How does a small helical protein hold on to a surface that mixes hydrophobic side chains, exposed loop backbone and charges of both signs? That is the problem posed by this site on a GAF domain-containing protein from Alphaproteobacteria.

The target sequence is: MSDILQIAMGVQRAWALPGQPGATLEAAGEAFAEAVGYRLYTVTQMLSGGREVERIYSTNIAIYPVGGRKPVLPNAYTQRVRTEMRPFLAKTPAEFAPLFPDHETITGLGLGCVMNLPVVFNGDVLGTVNLLDREGAYHEQHVERAMLIAQQIVPVLLSGKA

The starting design, an 84-residue minibinder, is: NNERPQTPADDAEDAALKADMQALLGQLRELAPTSEKARIFLKAHGQNQRSHGGMEPSDYSRELKRSAVRWVRDFVAFLRAEQQ

Every effect described here comes from comparing modelled interfaces, so structures and outcomes alike are computed, not measured. Each round modifies the best design so far, and residues belong to the binder unless marked as the target's.

What happens when L64F, A68Q and F75K enter helix 3 together? Predicted binding is greatly reduced. Originally, L64 lies against target Y57 and I61, A68 against target I61, and F75 against target L109. The variant cannot be placed reliably on the target. Crowding or a charge beside a hydrophobic contact could be responsible, but no single substitution can be blamed.

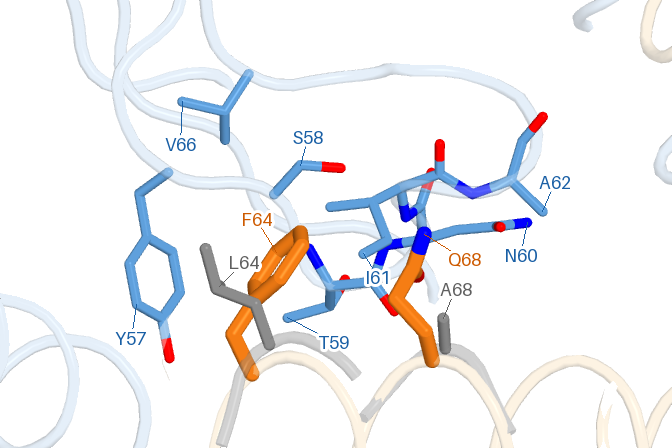
L64F and A68Q overlaid on the earlier pose, with old side chains gray, new ones orange, and target residues, including Y57 and I61, blue. Throughout, dashed lines are the polar contacts of just the one model drawn; the description keeps to bonds found in a majority of the models.

How does F41Q, in helix 2, fare alone? It is computed to be highly unfavorable. F41 rests on target I63 and L109, and with glutamine no dependable binding pose emerges. A polar amide is probably a poor partner for these hydrocarbon side chains.

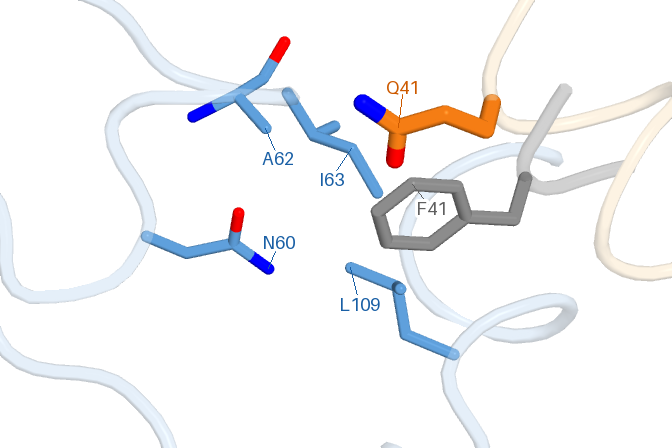
F41Q with target N60, A62, I63 and L109.

What about F41L, paired with the loop substitution M55R? This variant is expected to be a far weaker binder, and its placement is uncertain. M55 has no consistent target contact to lose, so leucine may be too small to replace the ring against target I63 and L109, though the arginine could also contribute.

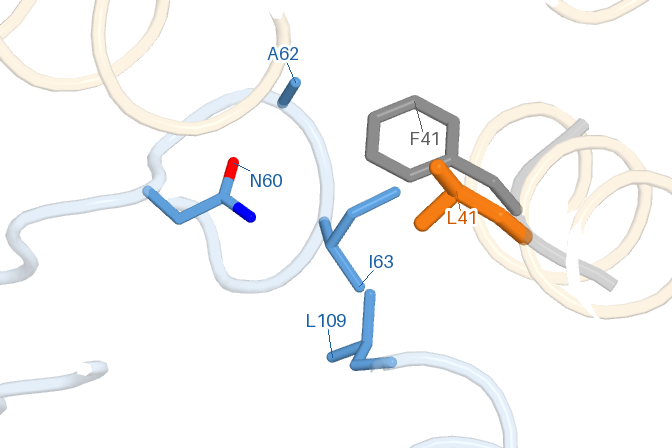
F41L with target N60, A62, I63 and L109.

What does W71F do in helix 3? Predicted affinity is much lower. Tryptophan contacts target N60 and L109 and hydrogen-bonds to the backbone of target R39. Phenylalanine still touches these residues, plus target L40, but has no ring NH to donate. New contacts at A68, F75 and F78 do not compensate, suggesting that the indole's bond and shape matter.

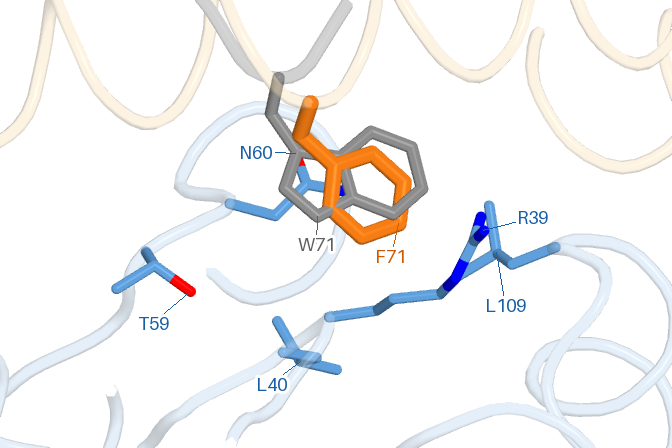
W71F with target R39, L40, N60 and L109.

What comes of K37R, in helix 2? Predicted binding is improved. Lysine only grazes target G108, whereas arginine lies against it and hydrogen-bonds to the backbone of target T107 and G108. Its broad guanidinium group probably suits the carbonyls exposed at this helix end. N48 also shifts its backbone bonding from target I63 to target I61 and A62. K37R is carried forward.

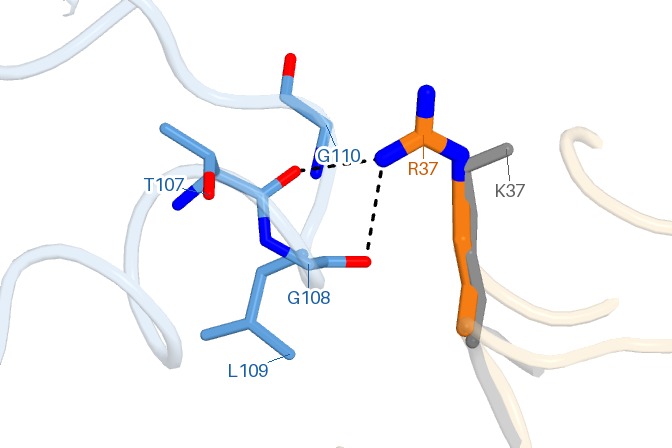
K37R with target T107, G108, L109 and G110.

How do I40L and H45R, both in helix 2, affect this design? The pair underperforms badly in silico. I40 sits against target G108, which leucine scarcely reaches. R45 keeps histidine's contact with target A62 and adds a hydrogen bond to its backbone, but the binder shifts and N48 loses its backbone bonds. Either substitution might disturb the seating of the helix.

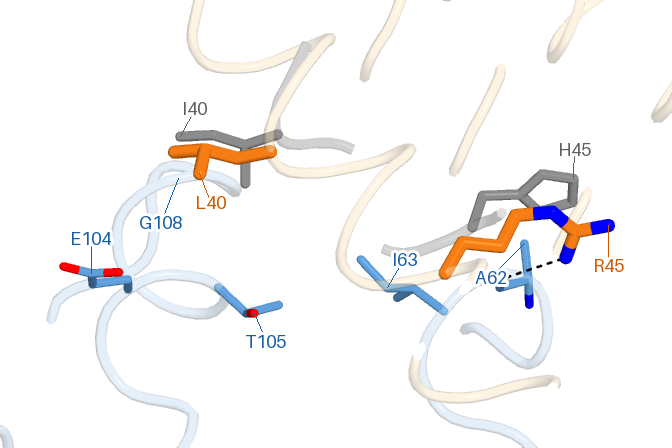
H45R and I40L with target A62, I63, E104, T105 and G108.

What follows from combining A68F with W71M? Predicted affinity falls steeply. A68 only skims target residues T59 to A62, while W71 supplies the bond to target R39. With no trustworthy pose for the variant, a clash from phenylalanine and the loss of the indole both remain plausible causes.

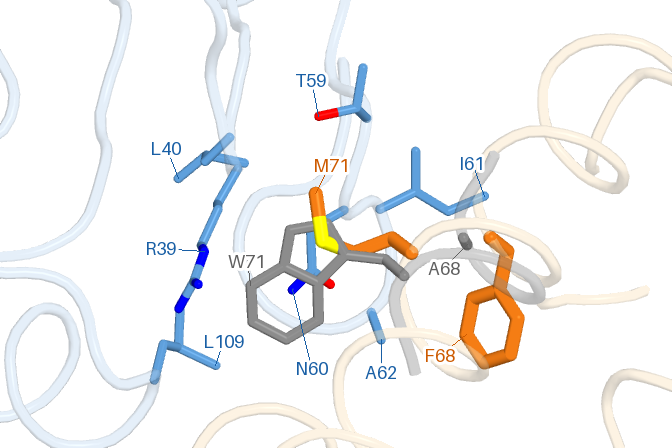
W71M and A68F with target R39, T59, N60, I61 and L109.

What is the effect of H45D, N48F and W71E together? They are computed to be very unfavorable, and the binder finds no convincing position. The old residues touch target A62, P65 and L109, respectively. The replacements remove hydrogen-bond donors and would put carboxylates beside nonpolar surface, either of which could be costly.

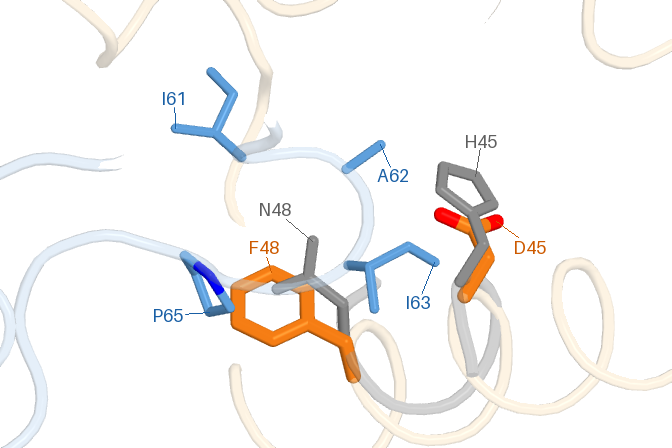
N48F and H45D overlaid on the earlier pose, with target I61, A62, I63 and P65.

How do L64H, S67A and V69I fare in helix 3? Predicted binding is reduced. H64 keeps leucine's contacts with target Y57 and I61, A67 keeps serine's with target T59, and position 69 has no lasting contact either way. N48 returns its backbone bond to target I63, and H52 reaches target G67. These contacts do not clearly explain the loss.

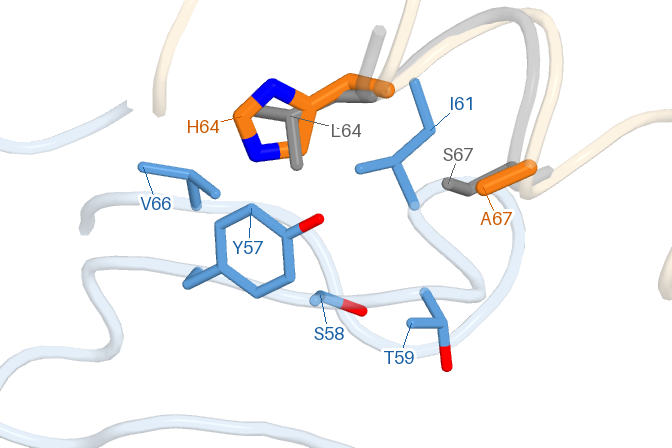
L64H and S67A with target Y57, T59 and I61.

How does W71Y compare with the best design so far? It is expected to be a much weaker binder. The pose changes, and tyrosine meets target I61, A62 and P65 instead of target R39, N60 and L109. Its hydroxyl can donate a hydrogen bond, but apparently cannot reproduce the geometry of the indole NH.

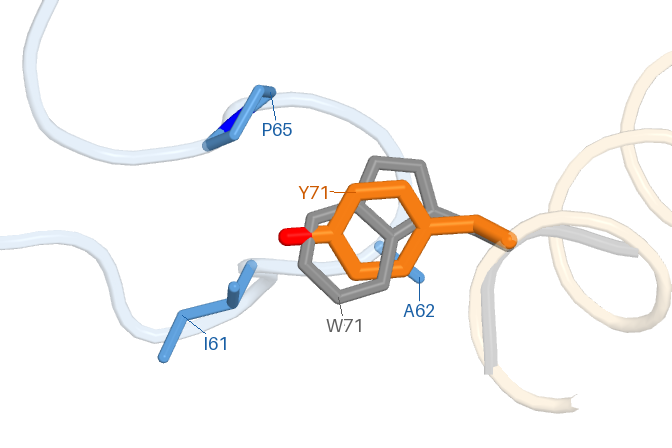
W71Y, with the old binder overlaid on the new pose, beside target I61, A62 and P65.

What happens when N48A in helix 2 joins E63Q and F78E in helix 3? The variant outperforms in silico. A48 gives up asparagine's backbone bonds but touches target I63 as well as P65. Q63 removes a negative charge beside target E26 and hydrogen-bonds to target Y57. E78 forms a salt bridge with target R39, which phenylalanine hardly reaches. Better charge matching is a likely reason, although the individual effects cannot be separated. All three are carried forward.

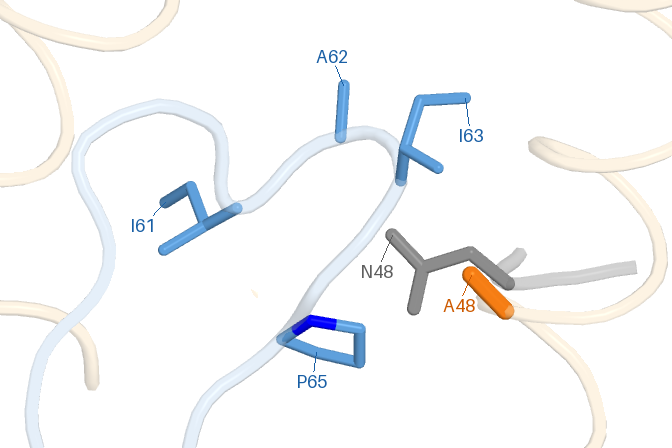
N48A with target I61, A62, I63 and P65.

What do S51E, in helix 2, and Q63M do together? Predicted affinity is higher. Serine has no regular target contact, and E51 only brushes target K70. M63 trades the hydrogen bond for packing along target G22, E26 and Y57. Nearby, Y60 leaves target I61 and V66 for target P21 and G22 and bonds to the backbone of target I56. This repacking may account for the gain, perhaps helped by attraction between E51 and target K70. Both substitutions are kept.

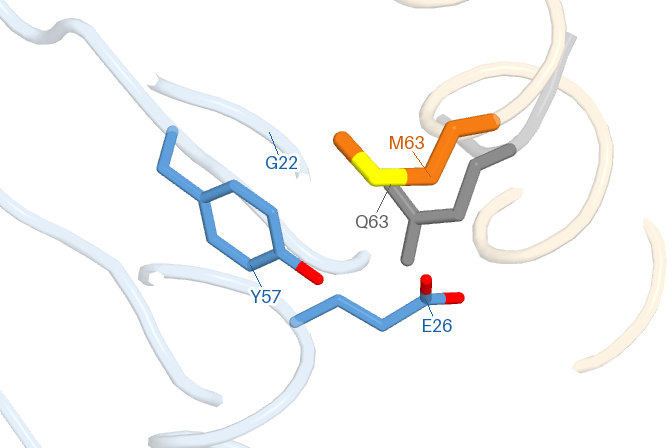
Q63M with target G22, E26 and Y57.

How does the design respond to A48F with L64Q? Predicted binding is sharply reduced. F48 keeps alanine's contact with target P65 but loses target I63. Q64 keeps target Y57 but loses leucine's contacts with target I61 and V66, and Y60 moves back toward those two. Poorer hydrophobic packing at both positions probably contributes.

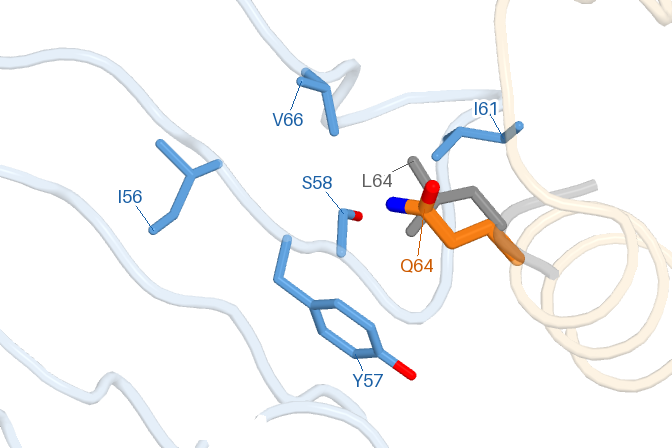
L64Q with target I56, Y57, I61 and V66.

What about I40K, H45Y and L64H in combination? Predicted binding is essentially unchanged. K40 only brushes target E104 and G108, where isoleucine rests on the latter. Y45 still touches target A62 but lacks histidine's bond to its backbone. H64 retains target Y57, I61 and V66 and adds target S58. Gains and losses may cancel, or each change may be tolerated; none is carried forward.

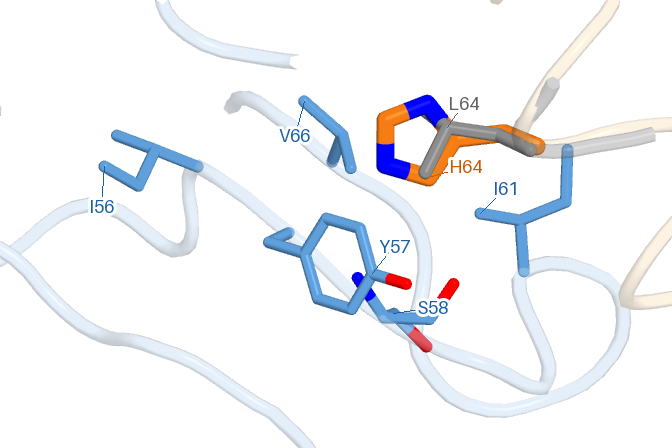
L64H with target Y57, S58, I61 and V66.

What results from R37W, A68V and F75Y? The set is computed to be strongly unfavorable and yields no reliable pose. In the best design so far, R37 bonds to the backbone of target G108 and L109, A68 sits against target N60, and F75 against target L109. Each replacement is bulkier, so crowding is plausible, as is the loss of arginine's bonds.

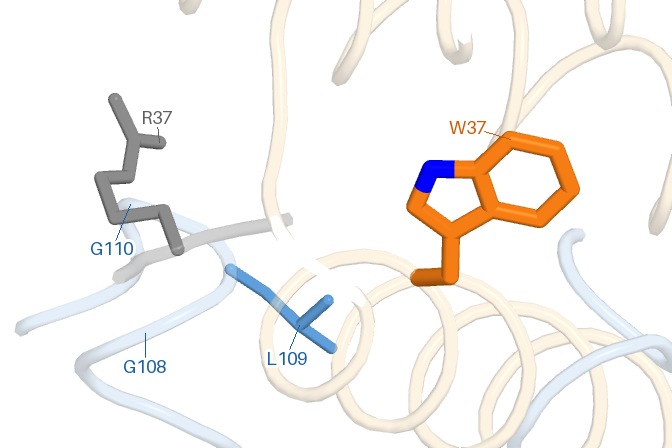
R37W overlaid on the earlier pose, with target G108, L109 and G110.

What does Y60F do in helix 3? Predicted affinity stays about the same. Phenylalanine keeps tyrosine's contacts with target G22 and Y57, but loses target P21 and the bond to the backbone of target I56. The hydroxyl seems to add little, perhaps because it bonds about as well to water. Tyrosine stays.

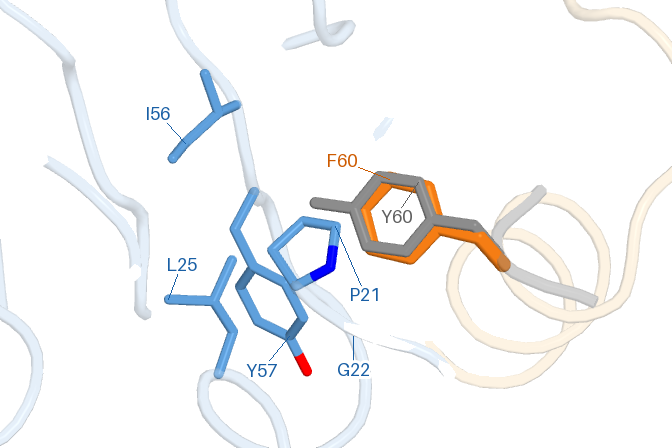
Y60F with target P21, G22, I56 and Y57.

How does L64Q fare by itself? The variant is expected to be a weaker binder. Of leucine's partners, target Y57, I61 and V66, glutamine keeps only the first, and Y60 again leaves target P21, G22 and I56. The amide apparently covers this hydrophobic patch poorly. The loss is smaller than with A48F alongside, which suggests that phenylalanine at 48 carries its own cost.

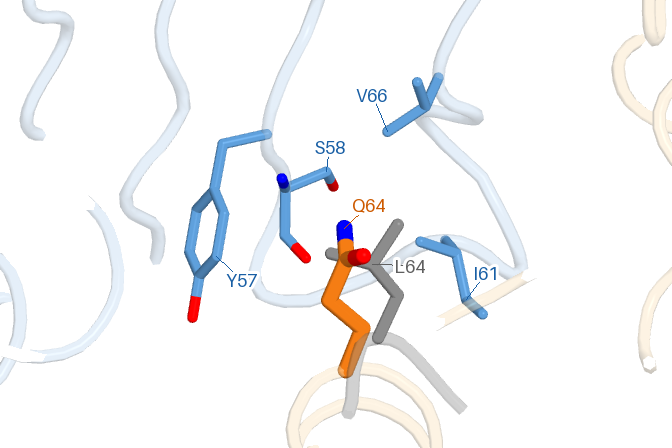
L64Q with target Y57, S58, I61 and V66.

What is the effect of L64Y? It underperforms in silico. Tyrosine retains leucine's contacts and adds a bond to the backbone of target I56, while S67 gains one to the backbone of target T59. However, M55 loses target V66, and Y60 moves from target P21 and G22 to target I61 and V66. The larger ring may displace its neighbours at a cost that the new bonds do not repay.

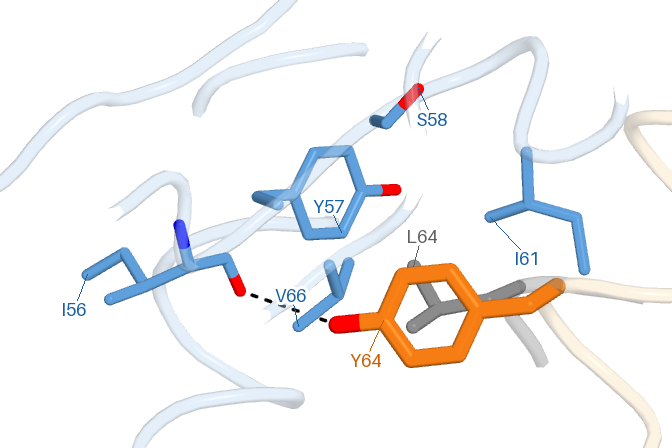
L64Y with target I56, Y57, I61 and V66.

The best design overall carries K37R, N48A, S51E, E63M and F78E, and is expected to be a far stronger binder than the starting design. Its sequence is: NNERPQTPADDAEDAALKADMQALLGQLRELAPTSERARIFLKAHGQAQREHGGMEPSDYSRMLKRSAVRWVRDFVAELRAEQQ

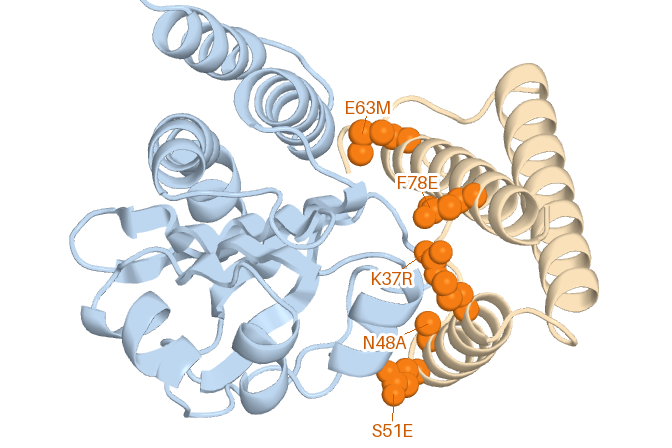
The whole final complex, with the target pale blue, the binder pale orange, and side chains that differ from the start as orange spheres.

What does this target want from a binder? The predictions favor an aromatic center, with F41 against target I63 and L109 and W71 bonded to the backbone of target R39. F75 also covers target L109, though its contribution is never isolated. Leucine suits position 64, over target Y57, I61 and V66, with histidine tolerated in one combination. Arginine is preferred to lysine at 37, where it reaches the backbone around target G108. As parts of combined changes, the predictions also favor a small alanine at 48, an uncharged methionine at 63 beside target E26, and glutamate at 78, which in the final design pairs with target R39 and R134. Position 60 accepts tyrosine or phenylalanine.

The predictions argue against replacing W71, even with another aromatic residue, against glutamine at 41 or 64, and against tyrosine at 64. Bulky side chains at 48 and 68 also look unfavorable, though that evidence comes only from combinations.